The binder, an antibody Fv, covers a surface of an LTD domain-containing protein from Armatimonadota that is built mainly from strands, with loops and a little helix. Aromatic and aliphatic side chains share this surface with glutamines and basic residues.

Target sequence: MIRIVGVQRHESPQKEFILLQNQGSLRINLKGHVIASESAIANSDLSFAAHAFPDEALIPPGMYVLLSTGSGESRWTKTKEGALLYYAYMNRETPVWFHTNGAVHVLSLQHTYADRGPALLLR

Starting binder: VH: QVQLQQSGPRLVRPSQTLSLTCAISGDSISTRLIRWSWIRQSPSRGLEWLGRTFYFNGWNNDYAVSVKSRITVNPDTSRNQFTLQLNSVTPEDTALYYCARSSLVGRPHAFAYWGQGTLVTVSS VL: QSALTQPASVSGSPGQSITISCTGTSSDIGGGYYVTWYQQHPDKAPKVLLYYDNKRLSGVSSRFSGSKSGNTASLTISGLQAEDQADYHCSSPGVLTPFVFGGGTKLTVL

Binder residues carry H: for the heavy chain or L: for the light chain and are numbered sequentially along each, while target residues have no prefix. Each round mutates the template, the best design so far. All structures and outcomes here are computed predictions, untested by experiment.

## Round 1: H:R32

The mutation is R to T at position H:32 in CDR-H1, where arginine hydrogen-bonds to T77 and the K78 backbone. Against the template, it likely ties on predicted binding and is not kept. Threonine only grazes Y87, suggesting that those hydrogen bonds contribute little overall.

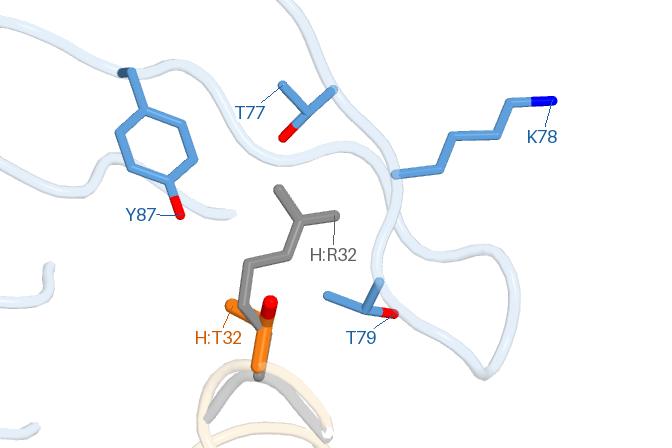
R to T at position H:32 near T77, K78, T79 and Y87, with the old side chain gray, the new one orange and target residues blue. Throughout, dashed lines are the polar contacts of just the one model drawn; the discussion ignores those that don't recur across predictions.

## Round 2: H:G58

Next is G to K at position H:58, where CDR-H2 brushes K15. Should the binder carry this lysine, its predicted affinity will fall sharply, so glycine stays. The variant cannot be placed reliably on the target. Repulsion from K15 or a loop shape requiring glycine could be responsible.

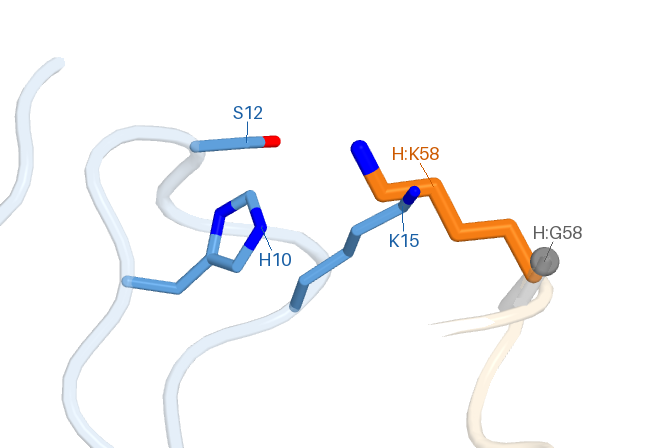
G to K at position H:58, overlaid on the template's pose near H10, S12 and K15.

## Round 3: H:G26

G to P at position H:26 replaces a CDR-H1 residue that skims K80. With proline, modelled binding holds steady, and the template stands. Proline makes no lasting target contact, and new packing of L:Y34 against R3 and V5 brings no evident benefit.

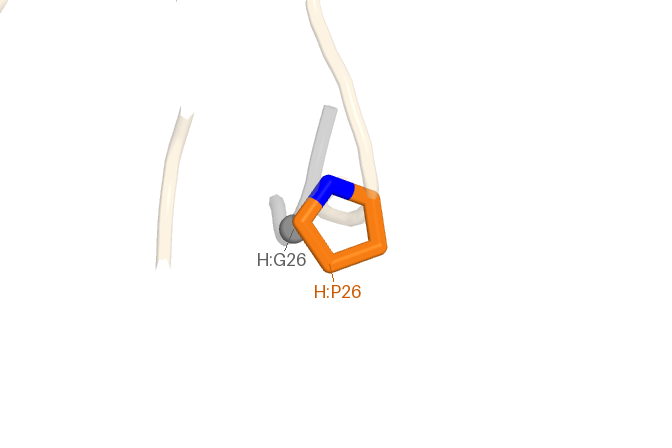
G to P at position H:26, with no target residue close enough to show.

## Round 4: H:G106 and L:L57

G to F at position H:106 comes with L to P at position L:57. The CDR-H3 glycine hydrogen-bonds to Y64 through its backbone, while the CDR-L2 leucine has no stable target contact. The predicted affinity conferred by the pair trails far behind the template's, and both are dropped. No dependable complex emerges. Phenylalanine may crowd Y64, or proline may distort its loop, but the effects cannot be separated.

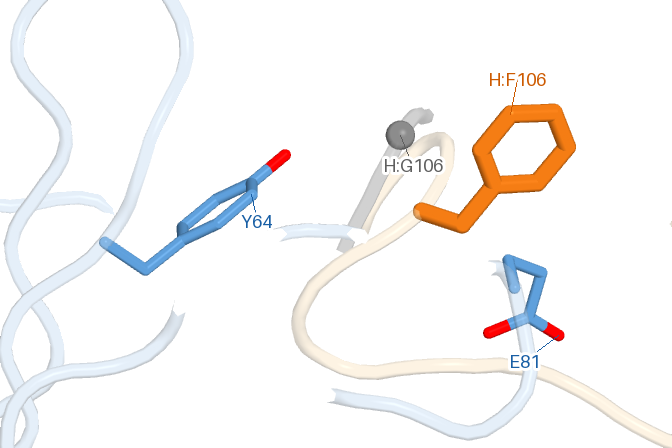
G to F at position H:106 near Y64 and E81.

## Round 5: H:V105

V to L at position H:105 lengthens a CDR-H3 side chain resting against Y64. With leucine in place, the binder is predicted to outperform the template, and it becomes the new one. Leucine keeps Y64 and reaches T79, probably burying more nonpolar surface. Elsewhere, H:R32 gains packing with Y87, L:Y34 with R3, and L:V95 with R9.

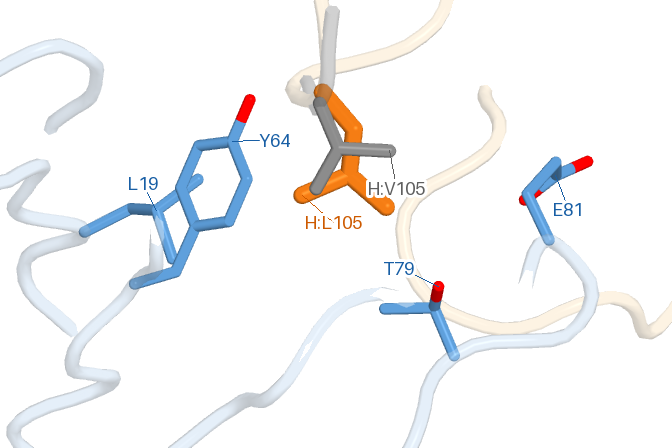
V to L at position H:105 near L19, Y64, T79 and E81.

## Round 6: H:R35

R to Y at position H:35 replaces a CDR-H1 arginine that just reaches Q8. Next to the template, this variant is expected to bind better, so it is carried forward. Tyrosine hydrogen-bonds to Q8, plausibly because its rigid ring presents a hydroxyl to the glutamine amide. L:Y52 also gains a hydrogen bond to Q23, while H:R32 loses its packing with Y87.

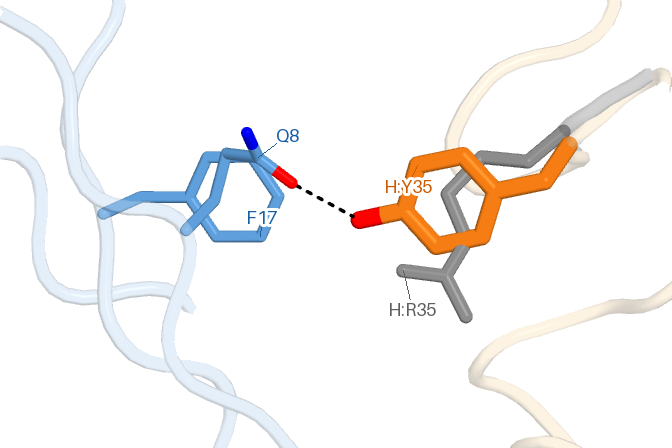
R to Y at position H:35 near Q8 and F17.

## Round 7: H:Y35

Y to W at position H:35 exchanges that partner of Q8 for a larger aromatic. Against the template, it likely loses on predicted binding, and tyrosine stays. Tryptophan only brushes Q8, and H:N60 loses its packing with K15, although L:V95 gains contact with G102. Since neither arginine nor tryptophan makes the hydrogen bond, a well-placed polar group seems more important than bulk.

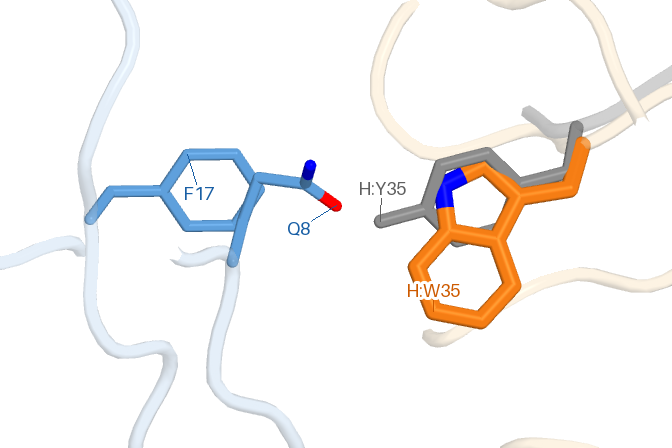
Y to W at position H:35 near Q8 and F17.

## Round 8: H:F56

F to I at position H:56 alters a CDR-H2 residue nestled against K15, F17 and L66. Should the binder carry isoleucine, its computed affinity will drop steeply, so phenylalanine remains. The variant's placement is too uncertain to assign contacts. A smaller, branched side chain presumably cannot span the patch that the flat ring covers.

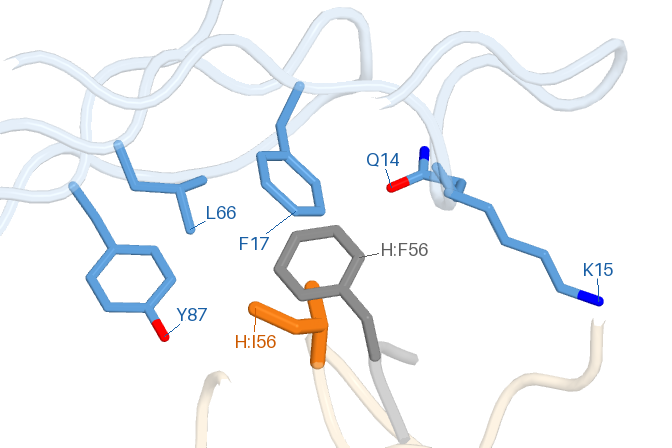
F to I at position H:56 near Q14, K15, F17, L66 and Y87.

## Round 9: L:K55

K to S at position L:55 changes a CDR-L2 residue with no persistent target contact. With serine, predicted binding is about the same, and the template is unchanged. Serine does not engage the target either, which probably explains the tie.

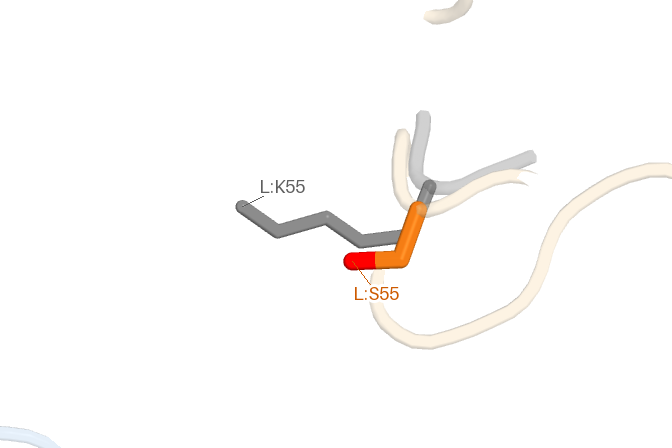
K to S at position L:55, with no target residue close enough to show.

## Round 10: H:T31

T to S at position H:31 removes a methyl group from a CDR-H1 residue lying against K80. The expected affinity conferred by serine roughly equals the template's, so threonine stays. Serine scarcely meets K80, H:R32 gains packing with L85, and the hydrogen bond to Q23 passes from L:Y52 to L:Y34. The methyl may matter little, or these shifts may compensate.

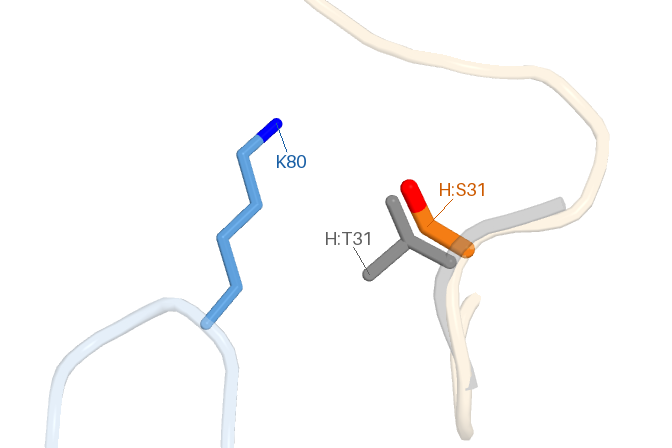
T to S at position H:31 near K80.

## Round 11: H:D27 and L:Y34

D to A at position H:27 accompanies Y to L at position L:34. The CDR-H1 aspartate forms a salt bridge with K80, and the CDR-L1 tyrosine hydrogen-bonds to R3. With both mutations in place, the binder is predicted to underperform the template by a wide margin, and neither is kept.

Alanine has no steady partner, and leucine settles against V5. Also lost are the packing of H:T31 with K80 and H:P108 with V5, and the hydrogen bond from L:Y52 to Q23. Removing polar anchors may loosen the wider interface, though neither mutation can be blamed alone.

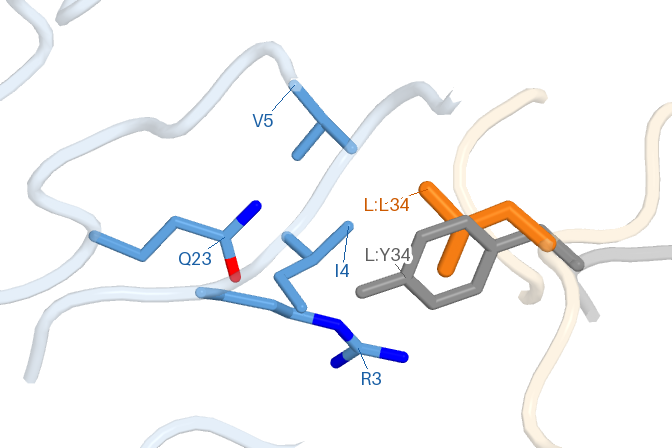
Y to L at position L:34 near R3, I4, V5 and Q23.

## Round 12: H:L33

L to I at position H:33 reshapes a CDR-H1 side chain pressed against F17 and L19. Next to the template, the variant is modelled to bind worse, so leucine stays. Isoleucine retains F17 but trades L19 for L66, while L:Y34 gains a hydrogen bond to Q23. Branching nearer the backbone apparently fits this hydrophobic patch less well.

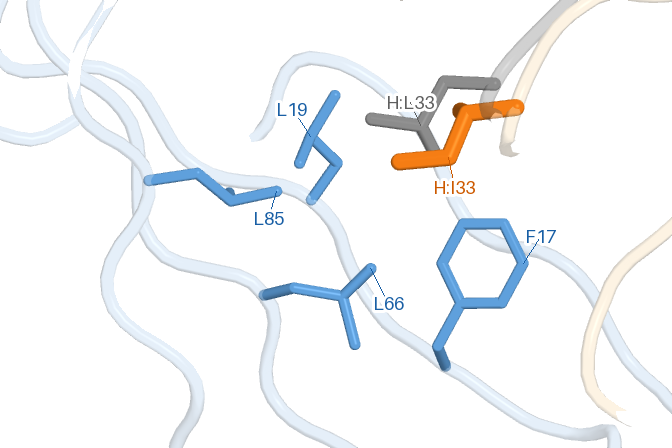
L to I at position H:33 near F17, L19, L66 and L85.

## Round 13: H:R32 and L:L96

R to L at position H:32 is paired with L to P at position L:96. In this template, arginine hydrogen-bonds to Y87 and the K78 backbone, and the CDR-L3 leucine has no regular target contact. Against the template, the pair likely wins on predicted binding, and both are adopted. H:L32 lightly touches L85 and Y87, while L:P96 finds no stable partner. These contacts do not explain the gain, and neither mutation can take sole credit.

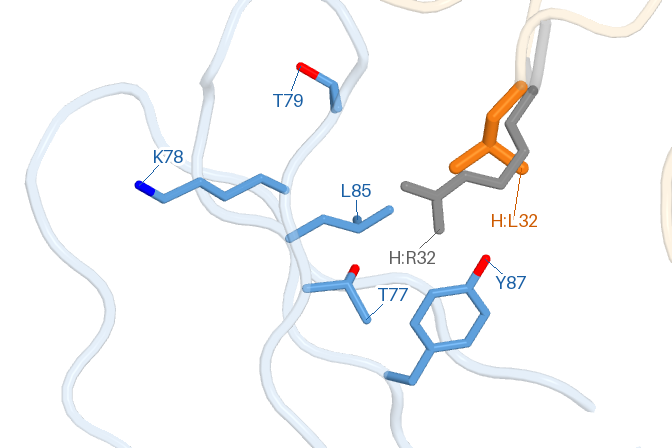
R to L at position H:32 near T77, K78, T79, L85 and Y87.

## Round 14: L:S27 and L:Y33

S to G at position L:27 joins Y to N at position L:33, both in CDR-L1. Serine has no sustained target contact, and tyrosine grazes R9. Should the binder carry both mutations, its predicted affinity will rise, so both are kept. Neither new residue steadily touches the target, leaving the cause and each mutation's share unresolved.

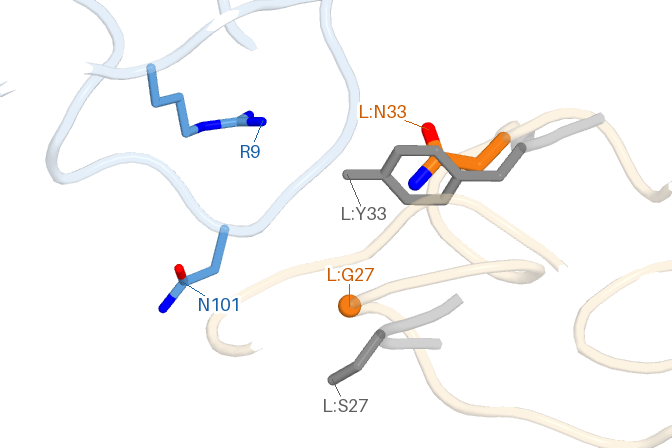
Y to N at position L:33 and S to G at position L:27, shown with R9 and N101.

## What the predictions favor

The best design overall is: VH: QVQLQQSGPRLVRPSQTLSLTCAISGDSISTLLIYWSWIRQSPSRGLEWLGRTFYFNGWNNDYAVSVKSRITVNPDTSRNQFTLQLNSVTPEDTALYYCARSSLLGRPHAFAYWGQGTLVTVSS VL: QSALTQPASVSGSPGQSITISCTGTSGDIGGGNYVTWYQQHPDKAPKVLLYYDNKRLSGVSSRFSGSKSGNTASLTISGLQAEDQADYHCSSPGVPTPFVFGGGTKLTVL

It carries H:L32, H:Y35, H:L105, L:G27, L:N33 and L:P96. Its interface is modelled with confidence, and its predicted binding is far better than the starting binder's.

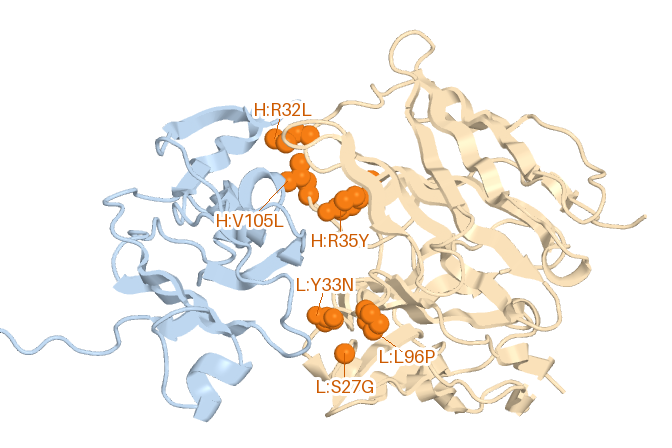
The whole final complex, with the target pale blue, the binder pale orange and side chains that differ from the start as orange spheres.

The predictions favor closely fitted hydrophobic side chains on the target's strands: phenylalanine at H:56 against K15, F17 and L66, leucine at H:33 against F17 and L19, and leucine at H:105 spanning Y64 and T79. Among the residues tried at H:35, they favor tyrosine, which hydrogen-bonds to Q8.

H:D27, H:G106 and L:Y34 look worth preserving for their polar contacts, although that evidence comes from paired mutations. H:32 does not need arginine, and H:26, H:31 and L:55 tolerate the substitutions tried. The predictions argue against lysine at H:58 beside K15, tryptophan at H:35, and side chains that branch next to the backbone at H:33, H:56 and H:105.